# Shaping a nanobody against CutA1

Let us begin with a tryptophan. It sits on a strand of our target, the bacterial divalent ion tolerance protein CutA1, and is the largest side chain in a site that mixes aromatic rings with histidines and many glutamates.

Here is the target: MKAPNALVVVTTTETKEHAEFLARTLLEARLGTCVQIIPIHSLYRWQGAIESAGEYRLEIKTLLRCYPALERLILRHHPYETPEIIALPVVEGSAGYLEWLEGECRKA

And here is our starting nanobody: EVQLVESGGGLVQPGRSLTLSCAASGFTISTYFLGWYRQAPGKQRELVAAINRDNPFYADSVKGRFTISRDNAKNSIYLQMNSLRPEDTALYYCAASGGRPGSGYWGQGTQVTVSS

The predicted pose of the binder on its target:
């Protein structure tokens, strides 16, 4: 099975509680099929300095057709002024996994 | 000095209502992401309700029963809790985020107990 439309969408939140809320919300809307939540330590530039903070990274398995609605959902619920929201293409995947992903995401 | 101070918790019977308040000092809440979180005994803390600018949203377990609001003039956030159930028993926290990682503030919490 090819993976031409499969994506991993990445965003981060400050708290685990918010990451879990966002994950449940997008899964219930069928805008993704699996969300992995990973505690991370971030360093970033802010007003001329390098800041650091603990965060939670969400890796959301989804499809290209879901991306516009997924982005809007994330922005609506996101506490950051400029949240990270990026999509990474899935180049290859096992046929069974890609078929499951296609079937669980909402239709076009 | 930044503070968030919750009040309004207490012991109530199932089916009754409570209003939680959170007074903010040291910053202006109008530009913040604002939320109410709760932690029941032996459970992880969860988001209950939040307001992103003027857009409120709720956990499914409280949707239709709880309402978050803010009063910018009083620099305060509220949670109206109606039709309370025993499973709503928890320590309730108010929180605010300044829009970047590490910019958030938490209150110390107020206890809500729903019991017959």

Every structure and outcome is computed rather than measured, with each effect judged by comparing predicted interfaces. Residues are numbered sequentially along each chain, without an antibody numbering scheme.

Our tryptophan is the target's W46, and at the start the binder's CDR3 rests R100 against it. In CDR1, the binder's F33 meets target H18, H78 and P79, while CDR2 and the framework lie against the target's helices. We compare each mutant with the baseline, meaning the best design up to that point.

## 1. F57→P

F57→P is expected to give a far weaker binder. In the baseline, this CDR2 phenylalanine lies against two helical residues of the target, F21 and H77. With proline, the nanobody cannot be placed reliably. Proline removes the aromatic ring and constrains the backbone, and either could be responsible. We keep the starting design.

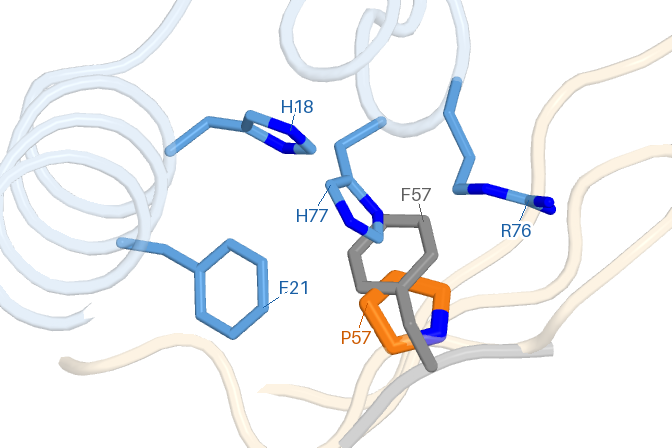
F57→P beside target F21, R76 and H77, with the old side chain in gray, the new one in orange and target residues in blue. In every panel, a dashed line is a polar contact in that particular model; some don't hold up in repeat predictions, and the text doesn't count them.

## 2. S97→F

The S97→F mutant ranks better and becomes our baseline. The serine, in CDR3, only grazes target E14 and P79, whereas phenylalanine settles against E14, T15 and H18. The likely gain is that a broad ring covers surface that a small polar side chain leaves open.

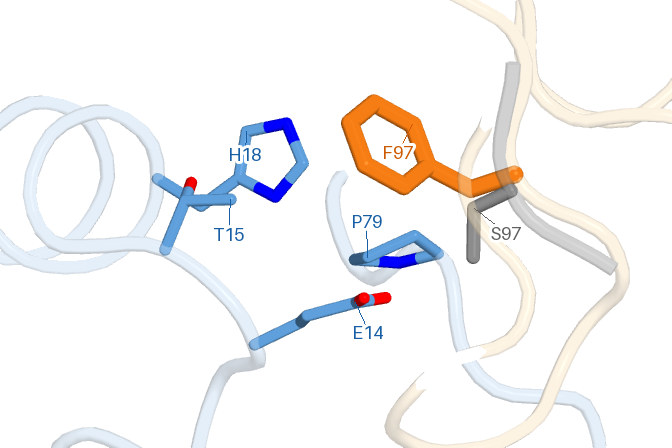
S97→F among target E14, T15, H18 and P79.

## 3. N52→L/F57→Y/F97→G

Together, N52→L/F57→Y/F97→G make a poorer predicted binder, so the baseline stands. The binder's N52, in CDR2, hydrogen-bonds to the target backbone at R76 and H78, which a leucine side chain cannot do. Tyrosine adds a hydroxyl near target F21 and H77, and glycine removes the ring we just gained. The mutant has no dependable pose, and we cannot divide the blame.

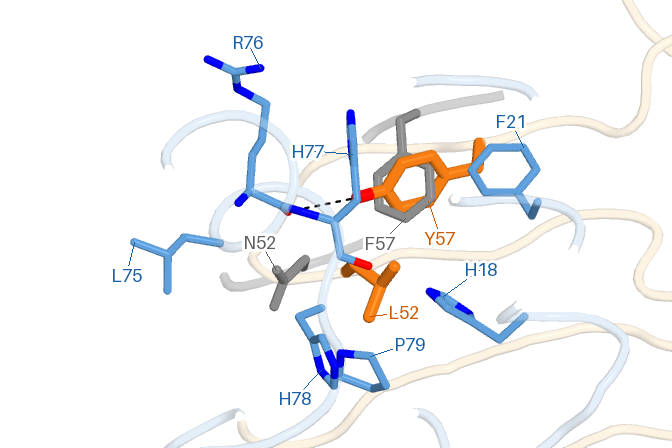
N52→L and F57→Y near target F21, R76, H77 and H78.

## 4. R53→Y

On its own, R53→Y ranks worse and is set aside. Neither residue at this CDR2 position holds a steady contact with the target. Next door, however, the binder's N52 loses its hydrogen bonds to the backbone of target R76 and H78. This suggests an indirect cost, perhaps through a shift in how the loop sits.

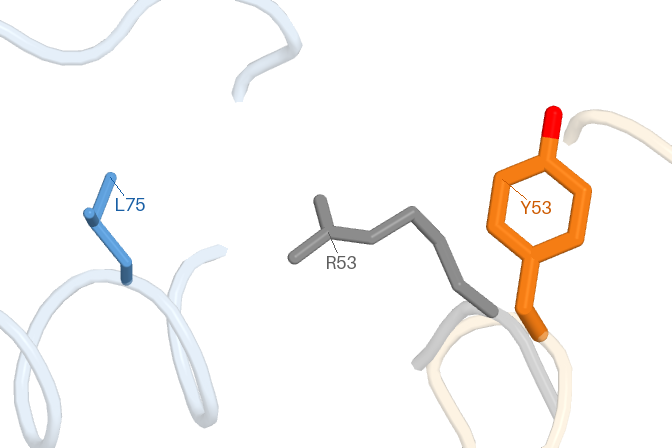
R53→Y with target L75.

## 5. R53→Y/G99→R/R100→Y

The combination R53→Y/G99→R/R100→Y is predicted to be advantageous, and all three mutations enter the baseline. In CDR3, G99 offers only a backbone-to-backbone hydrogen bond with target E81. Arginine keeps that bond, lies along target Y80 and E81, and hydrogen-bonds to the backbone of P79. Its long, positively charged side chain plausibly suits this aromatic, acidic loop.

At binder position 100, tyrosine stays against target W46 but gives up arginine's hydrogen bond to Y44. The binder's Y53 merely brushes target E81. Since R53→Y alone ranks worse, we may suspect that the CDR3 pair supplies the gain, but neither mutation is isolated here.

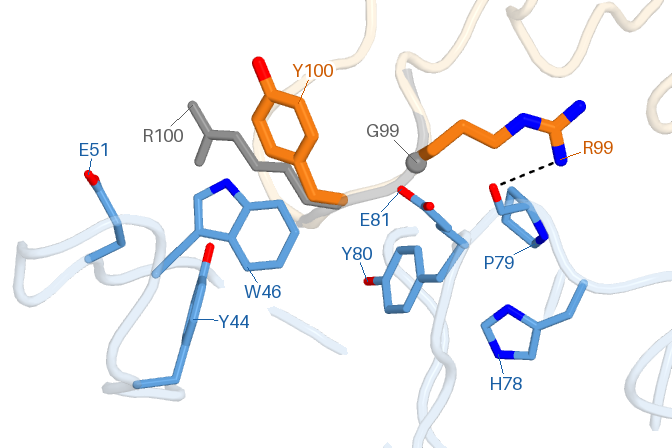
G99→R and R100→Y with target Y44, W46, P79, Y80 and E81.

## 6. G102→R

G102→R gives a better predicted binder, and we carry it forward. The backbone at this CDR3 position hydrogen-bonds to target E14 both before and after. Arginine also reaches a target strand, bonding to the backbone of S52 and resting on A53. The benefit seems to come from adding contacts while preserving the old one. Notice that, for all the glutamates in this site, the new polar partner is backbone.

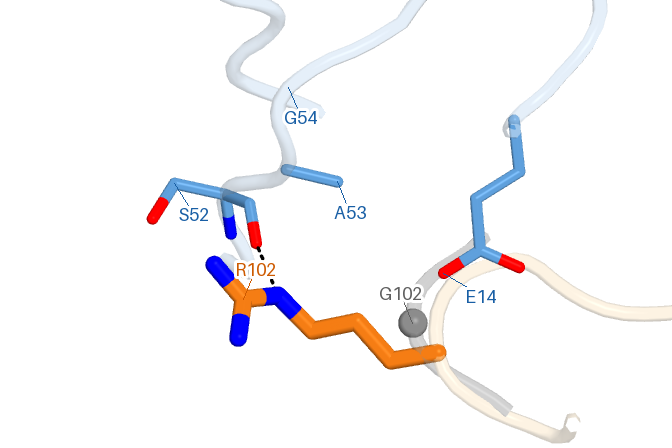
G102→R alongside target E14, S52, A53 and G54.

## 7. Y53→R/F57→M/Y100→R

Y53→R/F57→M/Y100→R ranks far worse and is dropped. No reliable pose emerges. Two mutations restore starting residues, one of them replacing the tyrosine against target W46, while methionine puts a flexible chain where a ring meets target F21 and H77. Both arginines occur in earlier designs with defined interfaces, so F57→M is a natural suspect, though an unproven one.

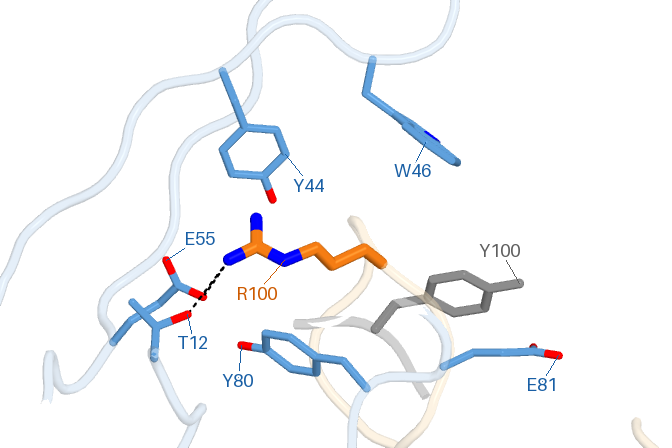
Y100→R near target Y44, W46, E55 and Y80.

## 8. R99→Y

R99→Y is predicted to be severely damaging, and arginine stays. In the baseline it lies against target Y80 and E81, with its backbone bonded to that of E81. With tyrosine, the prediction finds no convincing arrangement. Bulk alone is apparently insufficient: a rigid, neutral ring may fail to follow the loop as a flexible, charged chain can.

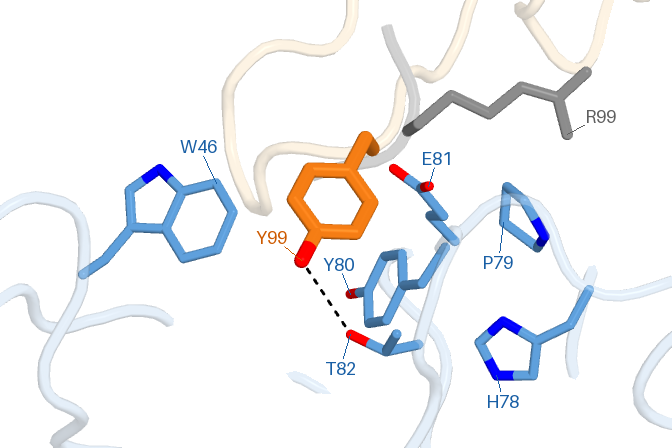
R99→Y beside target P79, Y80, E81 and T82.

## 9. F33→Y/Y100→R/R102→T

We expect a much weaker binder from F33→Y/Y100→R/R102→T, and keep none of it. A hydroxyl on the binder's F33 could crowd target H18, H78 and P79. Meanwhile the ring against target W46 disappears, and threonine is probably too short to reach S52 and A53. Without a trustworthy pose, these remain possibilities.

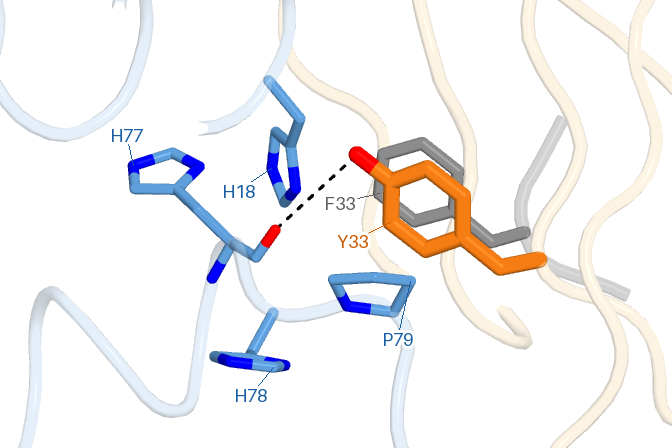
F33→Y among target H18, H77, H78 and P79.

## 10. R99→S

With R99→S, the design ranks far worse, leaving the baseline unchanged. Serine could in principle keep the backbone bond to target E81, but it has little side chain to lay along Y80 and E81, and the modelled complex becomes uncertain. Neither a large ring nor a small polar group replaces arginine, which points toward its reach, its charge or both.

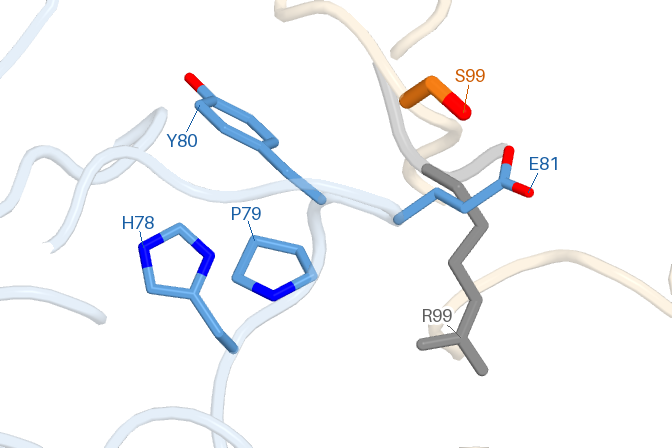
R99→S with target H78, P79, Y80 and E81.

## 11. F33→Y/N52→R/R99→G

F33→Y/N52→R/R99→G is a far poorer predicted binder and goes no further. All three baseline residues engage one stretch of the target: F33 at H78 and P79, N52 at the backbone of R76 and H78, and R99 at Y80 and E81. Disturbing them together may explain why no clear pose survives, although we cannot separate their effects.

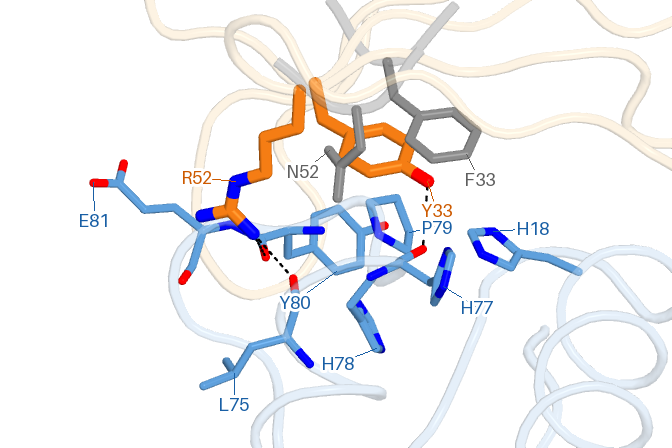
N52→R and F33→Y near target H18, H77, H78 and P79.

## 12. F57→N

The single mutation F57→N is expected to weaken binding greatly, so we retain phenylalanine. Asparagine is small and polar, a poor substitute for a ring against target F21 and H77, and the nanobody's placement becomes unreliable. Because asparagine lacks proline's backbone constraint, loss of the ring is the simplest explanation for both single mutants.

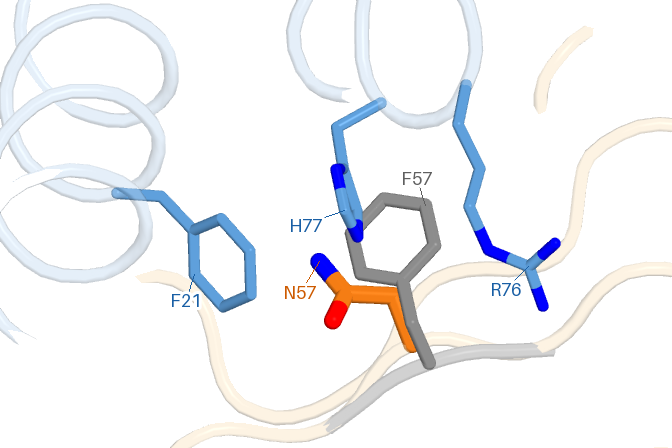
F57→N, with the mutant laid onto the earlier design's pose, beside target F21, R76 and H77.

## 13. F57→M/R99→G/R102→G

F57→M/R99→G/R102→G ranks far below the baseline, which stays in place. The mutant loses the ring against target F21 and H77, along with the side chains that reach Y80, E81, S52 and A53. Two glycines may also loosen CDR3. There is no credible pose to tell us which loss matters most.

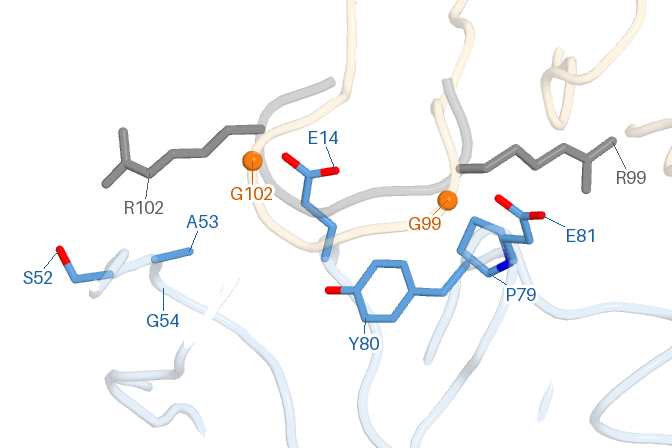
R99→G and R102→G with target E14, S52, A53, Y80 and E81.

## 14. S103→N

S103→N yields a poorer predicted binder, and we keep serine. Both residues at this CDR3 position make only glancing contact with target E14, so the contacts do not explain the result.

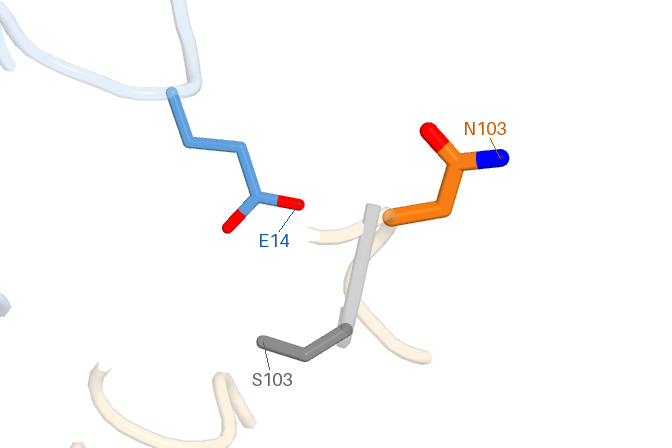
S103→N near target E14, with the old binder laid onto the new pose.

## 15. F33→L/F97→P/Y100→M

F33→L/F97→P/Y100→M is predicted to be very damaging and is not adopted. Three binder rings go at once: F33 from target H18, H78 and P79, F97 from T15 and H18, and Y100 from W46. The replacements are nonpolar, yet the complex is left ill defined. Flat shape may matter here, or proline may distort CDR3.

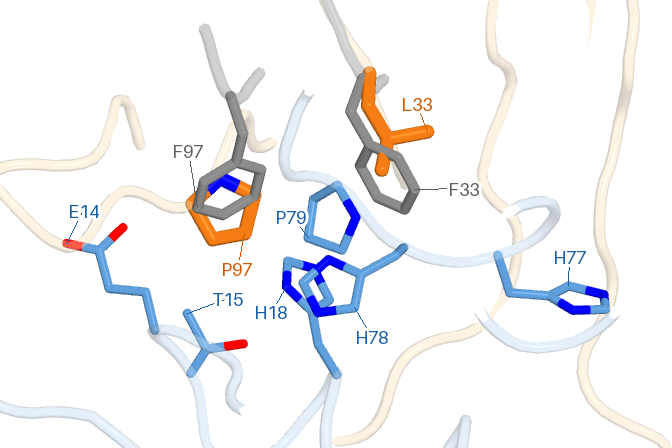
F33→L and F97→P, with the mutant laid onto the earlier design's pose, near target T15, H18, H78 and P79.

## 16. F33→Y/R99→G/Y100→R

A far weaker binder is predicted for F33→Y/R99→G/Y100→R, and the baseline holds. The residues facing target Y80, E81 and W46 revert to their starting identities, a hydroxyl appears near target H18 and H78, and no secure pose results. Every mutant carrying F33→Y fares badly, but each has other mutations, so the hydroxyl's own cost is unknown.

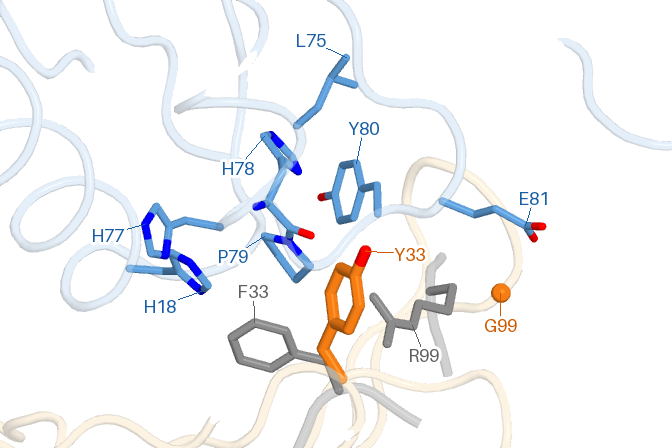
F33→Y and R99→G beside target H18, H78, P79, Y80 and E81.

## 17. F97→S

The reversion F97→S ranks far worse, so phenylalanine remains. Without its ring against target T15 and H18, the nanobody has no well-supported position. This agrees with mutant 2 in favoring the ring. The starting design does have a defined interface with serine, however, so the size of the effect probably depends on the surrounding sequence.

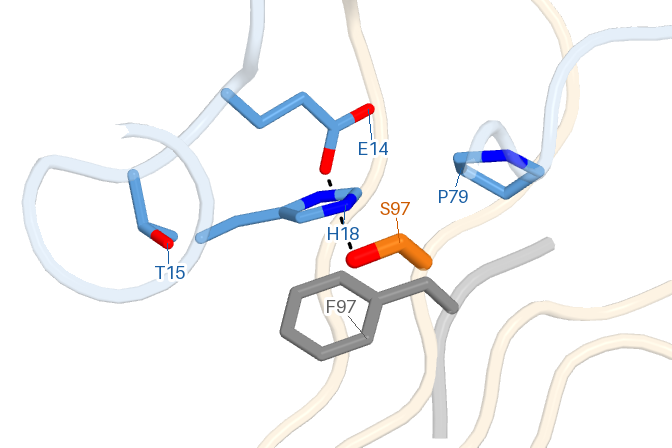
F97→S among target E14, T15, H18 and P79.

## The resulting design

The best design overall is mutant 6: EVQLVESGGGLVQPGRSLTLSCAASGFTISTYFLGWYRQAPGKQRELVAAINYDNPFYADSVKGRFTISRDNAKNSIYLQMNSLRPEDTALYYCAAFGRYPRSGYWGQGTQVTVSS

It carries R53→Y/S97→F/G99→R/R100→Y/G102→R, ranks far better than the start, and has a confidently predicted interface.

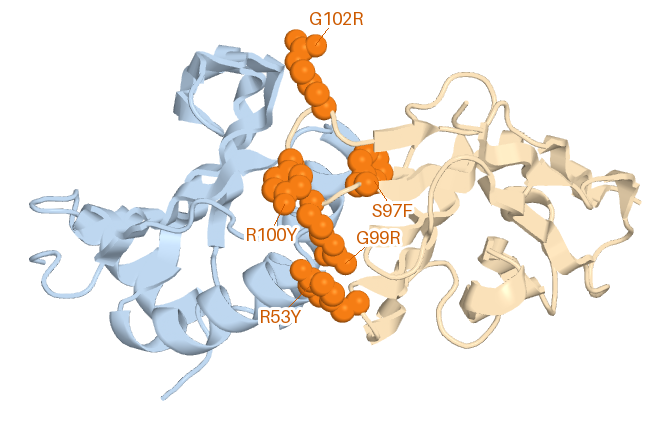
The whole final complex, with the target in pale blue, the binder in pale orange and side chains that differ from the start as orange spheres.

## What this target wants

The predictions favor aromatic rings against the target's helices: the binder's F57 on target F21 and H77, and its F97 on T15 and H18. They also favor long arginine side chains in CDR3, with R99 along target Y80 and E81, and R102 reaching S52 and A53. Single mutations support all four choices.

The case is less direct for the binder's F33 among the target's histidines, N52 as a partner for the target backbone, and Y100 against target W46, because these change only in combinations. Other contacts go untested, including binder P101 on target Y44 and Y80, and the framework's Y37 on target E17 and H18, L47 on F21, and R45 in a salt bridge with E17.

The predictions argue against trading the rings at binder positions 57 and 97 for small polar residues, putting proline at 57, or replacing R99 with serine or tyrosine. They also counsel care at positions 53 and 103, where a residue that scarcely meets the target can still lower a design's rank.